User: A beta sandwich offers a binder exposed backbone, hydrophobic patches and charged side chains close together. How can one small protein satisfy all three? The target is a NigD-like C-terminal beta sandwich domain-containing protein from Prevotellaceae.

Target: MRIGTLLTVILLFISCHSEHYKTGDGKYSYLRSDFVEAHTSTVGVFDYVVTDDGDTLSMQPYMKVSWAQTPDSLYRCLLYYNHVNGYAEPVSARSVPVVACKKAADIDTVFMDKLTFESAWISRNRKYLNVGFSVKTGKDGTTDRTQRIGLVCDSIVNRTNGRKDMYLRIFHEQNGVPEYYSSKGYMSLPLQGTSEGTTIHLSANTYNGKVEKTVSY

Starting 92-residue minibinder: MSKKLKKALKELKKFNEEKIDKLPLSEKEKKRAIKLLKYTANGGKKLLKFKKDPNDKDGGLYILEPDDDDDDGTHSDEELVEFVERLVKENK

Modelled complex:
Amino acid sequence: MRIGTLLTVILLFISCHSEHYKTGDGKYSYLRSDFVEAHTSTVGVFDYVVTDDGDTLSMQPYMKVSWAQTPDSLYRCLLYYNHVNGYAEPVSARSVPVVACKKAADIDTVFMDKLTFESAWISRNRKYLNVGFSVKTGKDGTTDRTQRIGLVCDSIVNRTNGRKDMYLRIFHEQNGVPEYYSSKGYMSLPLQGTSEGTTIHLSANTYNGKVEKTVSY
Amino acid sequence: MSKKLKKALKELKKFNEEKIDKLPLSEKEKKRAIKLLKYTANGGKKLLKFKKDPNDKDGGLYILEPDDDDDDGTHSDEELVEFVERLVKENK
Repeated sequence: MRIGTLLTVILLFISCHSEHYKTGDGKYSYLRSDFVEAHTSTVGVFDYVVTDDGDTLSMQPYMKVSWAQTPDSLYRCLLYYNHVNGYAEPVSARSVPVVACKKAADIDTVFMDKLTFESAWISRNRKYLNVGFSVKTGKDGTTDRTQRIGLVCDSIVNRTNGRKDMYLRIFHEQNGVPEYYSSKGYMSLPLQGTSEGTTIHLSANTYNGKVEKTVSY
Repeated sequence: MSKKLKKALKELKKFNEEKIDKLPLSEKEKKRAIKLLKYTANGGKKLLKFKKDPNDKDGGLYILEPDDDDDDGTHSDEELVEFVERLVKENK
């Protein structure tokens, strides 16, 4: 591989569980990032979060977000915050789509446009398969085209021992959007209804060929 | 990523919102500093925004939107380094 490709491959080794800044003994006032379910007390106002580790943290102060319009609900997000004396001092929250997995048979065209695959893991509370990726994007001043992302289930195959293999692909439609710089995203697939012991085979079309990630549920 | 940019981002990790708020910066510059802190946390990549695809009733597909309030005036590694170096100098 060329030196430029090696640097790209190094960036792809981001661990699914190492999203935190590394500072000293991190009990106070360090910027953290965690996947959480954030609760709305009223329309657009987060009052507490539950982290994927099972910690419940009150928000101090409460956090207003425009995209969380259903009160008394849980929203999946990536929360940037300072952890202060048992509560979260929020910096920002970015929505993480909770995607339904589409069956391949229900889609006329499964787009497999190239992207960067970064991570896939099962959340510590076992509620989600999280998928981290980057796409190339940008504006050329001529169009407002947009890209699409999602997950497609090709099949669920039964093993002779009664366990299952689930075969997934990352759906990505570049749609002619310019490739000027990379932007990062995450999506979460709920695992409710997935049999314990299922092996998940996630494939993606990347700039270095097709890759496959296997995750045990 | 250049050596200067790596050093600048490493220095930026020593900041938090409280330190940035105390600096003699405009509100636009404070917002830019916070965006750069998040940028560092994301491995030097901007985060995508997502919108449900209105043509996909099953909720499995999402439209990707760039963060289009991003005209922070920083488009090159050199501009980023200069901004971070100013933050460090002002924090003395």

Advisor: It uses a helix, loops and short strands. Every structure and effect described here is computed rather than measured. Each variant is compared with the current lead, the best binder so far.

User: Binder Y62 rests on target P97 and V99 and pairs backbones with I149. Does Y62->I tend to improve or spoil binding?

Advisor: It is predicted to spoil it. No reliable pose emerges, so a need for the ring is only a guess.

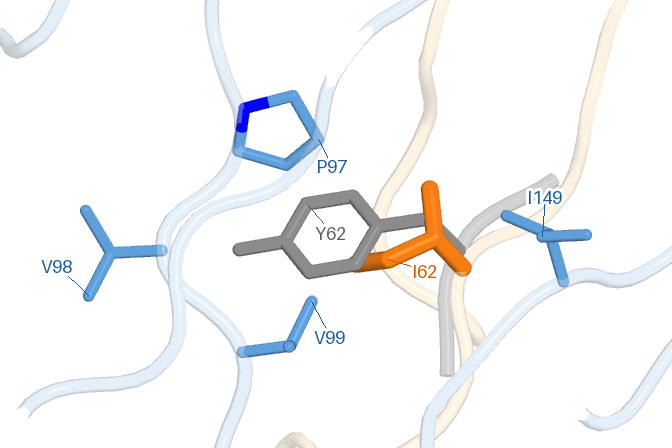
Y62->I near target P97, V99 and I149, with the old side chain gray, the new orange and target residues blue. Throughout, dashed lines are the polar contacts of just the one model drawn; the text goes by what most predictions agree on, which may be fewer bonds.

User: Binder K46 pairs backbones with target K184. Claim: K46->L binds about as well as the current lead. True or false?

Advisor: False; predicted binding is worse. The backbone hydrogen bond survives, leaving the loss unexplained.

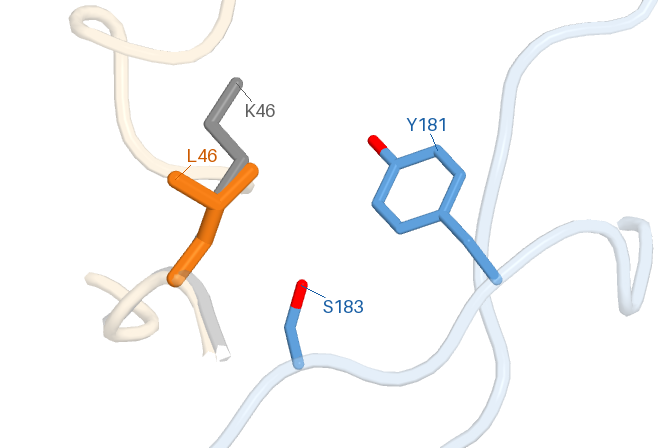
K46->L beside target Y181 and S183.

User: Binder I34 has no steady target contact. Would I34->V compromise the hold?

Advisor: Unlikely; the modelled hold stays about the same. The pose shifts, but valine finds no partner either.

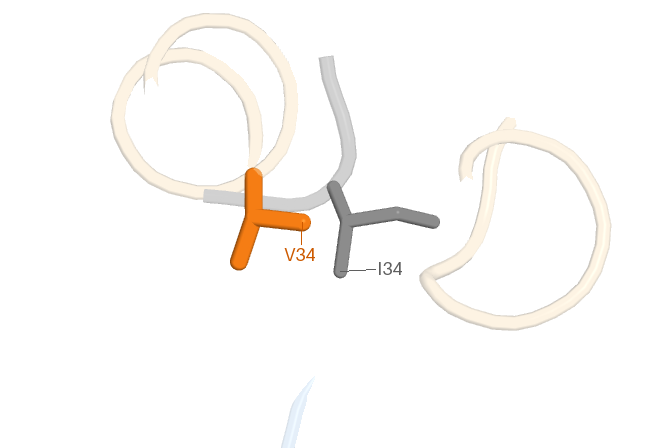
I34->V, with the old binder overlaid on the new pose.

User: Binder K13 is free of the target, L37 grazes target L31, and D58 forms a salt bridge with target K102. Do K13->S, L37->M and D58->V help or hurt?

Advisor: Seemingly neither, by prediction. S13 meets target L31 and N82, M37 grazes V91, and V58 loses the bridge. Gains and losses may cancel.

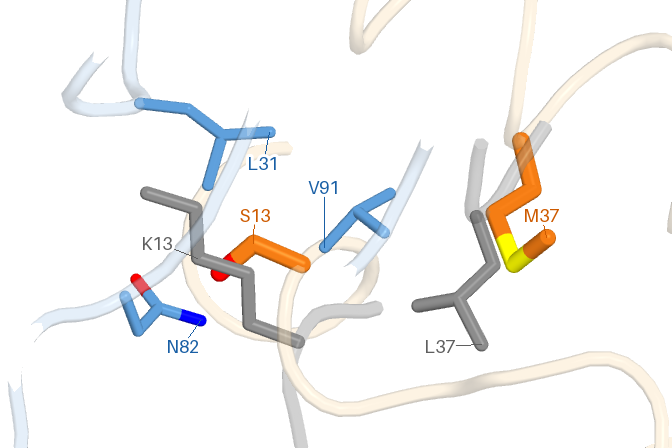
K13->S and L37->M overlaid near target L31, N82 and V91.

User: Binder K38 touches target S92, K45 engages target E118, S134 and K184, and F50 sits against target P97, F133, I149 and G185. True or false: K38->F, K45->H and F50->M leave binding about equal?

Advisor: True, as modelled. F38 lies against target L31, Y80 and V91, perhaps offsetting the salt bridge lost by H45 and the reduced packing of M50.

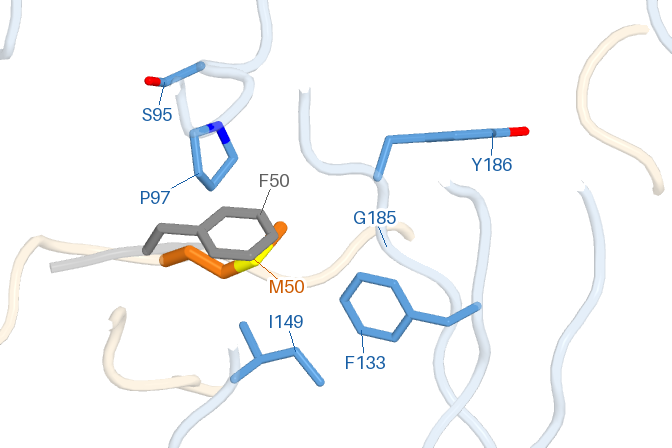
F50->M among target P97, F133, I149 and G185.

User: Would K38->E, reversing the helical charge beside target S92, loosen the hold?

Advisor: Unlikely; the predicted hold tightens, making this the current lead. E38 touches target Y80, hydrogen-bonds to S92 and forms a salt bridge with R94. A carboxylate probably suits that arginine better than lysine does.

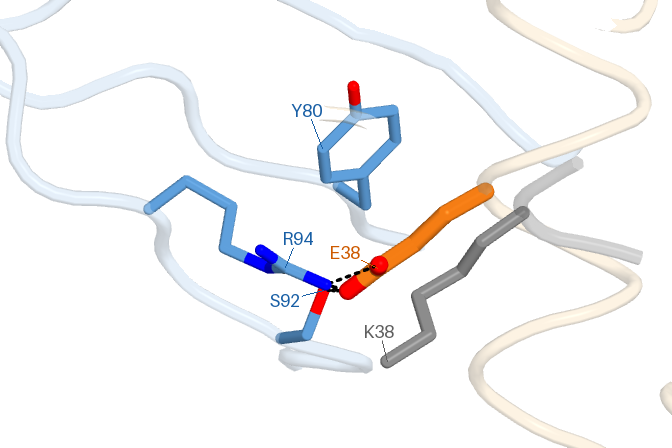
K38->E with target Y80, S92 and R94.

User: Binder K13 now grazes target Y30 and L31, K46 pairs with target K184, and E65 has no steady partner. Do K13->Q, K46->F and E65->P improve or spoil binding?

Advisor: They improve predicted binding, and all carry forward. Q13 brushes target K22, T23 and L31, F46 keeps the backbone bond, and P65 brushes target T146. Proline might stiffen its loop, but no single mutation can take the credit.

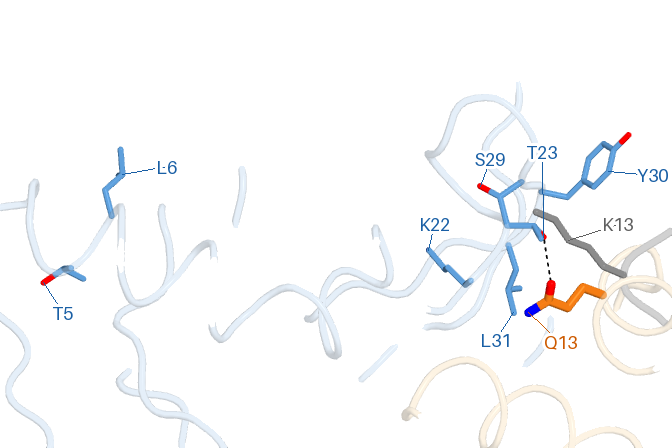
K13->Q near target K22, T23, Y30 and L31.

User: Binder K45 engages target E118, S134 and K184, F46 pairs with that same lysine, and N55 is free. Claim: K45->E, F46->N and N55->K leave binding about equal. True?

Advisor: False; computed binding is far worse. E45 and N46 retain only glancing contacts, and K55 stays free. Placing an acid near target E118 plausibly turns attraction into repulsion, though that change is not isolated.

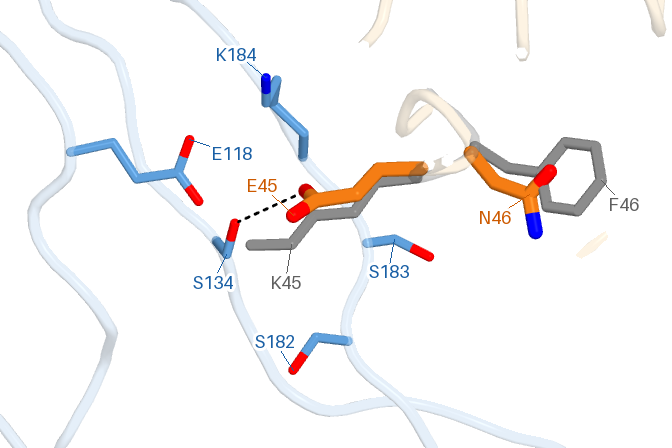
K45->E and F46->N near target E118, S134 and K184.

User: Binder loop residue N16 skims target N82 and V91. Would N16->T compromise the hold?

Advisor: Unlikely; the hold is expected to tighten, and this becomes the current lead. T16 settles against target E89, where its branched side chain may fit better.

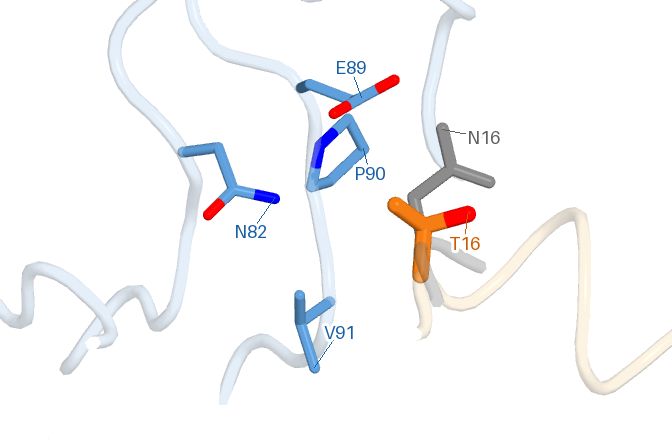
N16->T near target N82, E89 and V91.

User: Binder F46 pairs with target K184, L47 lies against target Y80, R94 and K184, and D68 grazes target K139. Do F46->H, L47->Q and D68->N help or hurt?

Advisor: They hurt predicted binding greatly. H46 and N68 preserve the old contacts, while Q47 hydrogen-bonds to target Y80 but leaves K184. Lost hydrophobic packing is a plausible cause, although the other mutations may contribute.

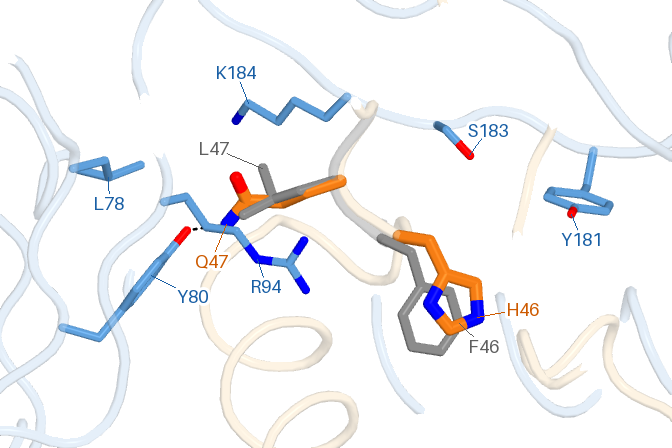
L47->Q and F46->H near target Y80, R94 and K184.

User: True or false: D68->E, lengthening the binder acid that grazes target K139, leaves binding about equal?

Advisor: True in the prediction, so the current lead stays. E68 still only brushes that lysine, probably too lightly to matter.

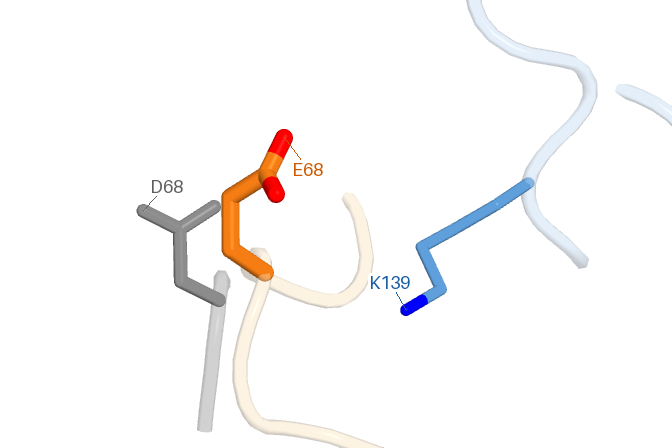
D68->E beside target K139.

User: Binder N42, on a helix, leans on target Y80 and hydrogen-bonds to it. Would N42->D weaken the hold?

Advisor: Yes, the modelled hold weakens greatly. D42 keeps both interactions, but the pose shifts and contacts with target L31, P90 and V91 are lost elsewhere. Partly burying a charge against the ring may be costly.

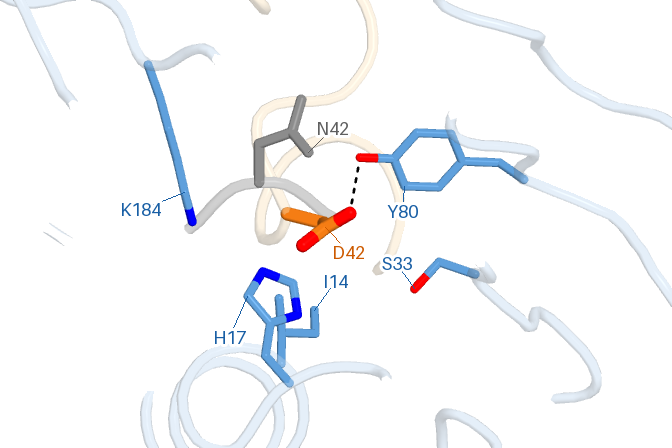
N42->D near target S33, Y80 and K184.

User: Binder T40 touches target Y28 and S29, K52 hydrogen-bonds to the backbone of target V98, and D68 skims target K139. Do T40->A, K52->Y and D68->E improve or spoil binding?

Advisor: They are predicted to spoil it. A40 and Y52 lose their contacts. Since D68->E alone is neutral, one or both of those losses probably explain it.

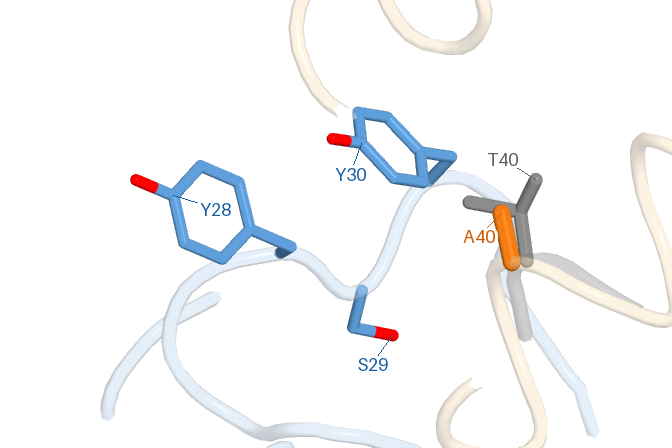
T40->A beside target Y28, S29 and Y30.

User: Binder F15 just reaches target V91. Claim: F15->L binds about as well as the current lead. True?

Advisor: False; expected binding is worse. L15 has no steady contact, and nearby binder Q13 and E17 lose contacts with target L31 and P90. The ring may help position this stretch.

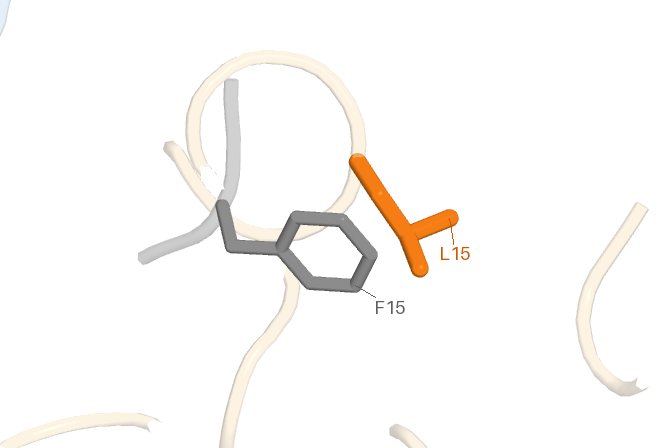
F15->L, with the old binder overlaid on the new pose.

User: Binder V81, in the last helix, has no steady target contact. Would V81->T compromise the hold?

Advisor: Unlikely; the computed hold is about the same, probably because threonine also stays off the interface. The mutation is not kept.

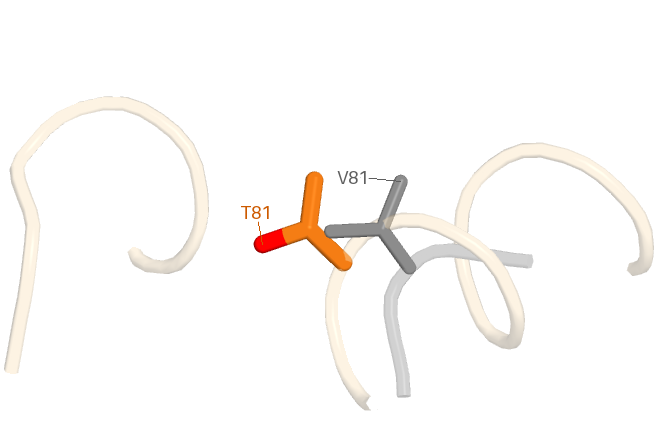
V81->T, with no target residue close enough to draw.

User: Binder K4 is free, N42 bonds to target Y80, and K49 grazes target R94. Do K4->E, N42->D and K49->P help or hurt?

Advisor: Predicted binding falls sharply. D42 still meets target Y80, E4 and P49 have no steady partners, and binder L61 loses target P97, V99 and I149. N42->D is very damaging alone, so it could suffice here.

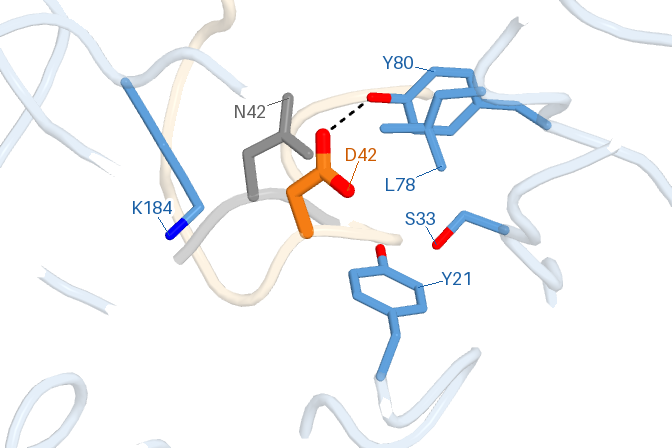
N42->D near target L78, Y80 and K184.

User: Which design is best overall, and what does this target want?

Advisor: The best carries K13->Q, N16->T, K38->E, K46->F and E65->P, and is predicted to bind far better than the start.

Final sequence: MSKKLKKALKELQKFTEEKIDKLPLSEKEKKRAIKLLEYTANGGKFLLKFKKDPNDKDGGLYILPPDDDDDDGTHSDEELVEFVERLVKENK

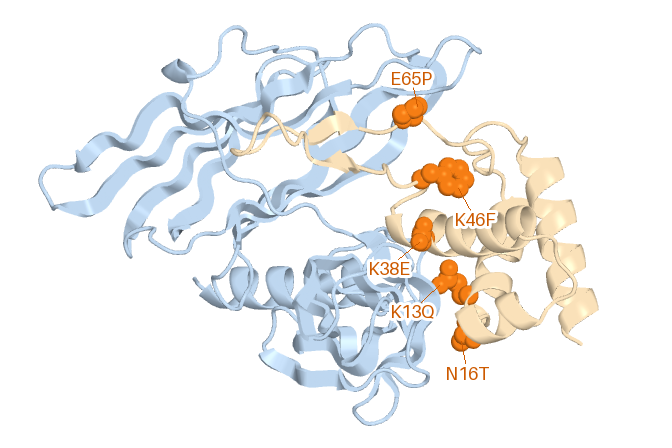
The final complex, with the target pale blue, the binder pale orange and mutated side chains as orange spheres.

The predictions favor a hydrophobic center: binder L47 on target Y80, L48 on target V135, and F50 on target P97, F133 and I149. Binder positions 46 and 48 pair backbones with target K184, while 61 and 63 now pair with target I149 and Q147.

Around that center, they favor binder glutamate at 38 facing target R94, neutral asparagine at 42 against target Y80, and threonine at 16 beside target E89. Aromatic rings fare better than the aliphatic replacements tried at binder 15 and 62, and the leucine tried at 46 fares worse than lysine.

The clearest thing to avoid is aspartate at binder 42. An acid at 45, a polar residue at 47, and losing the contacts of binder T40 and K52 also look unfavorable, though that evidence comes only from combined mutations.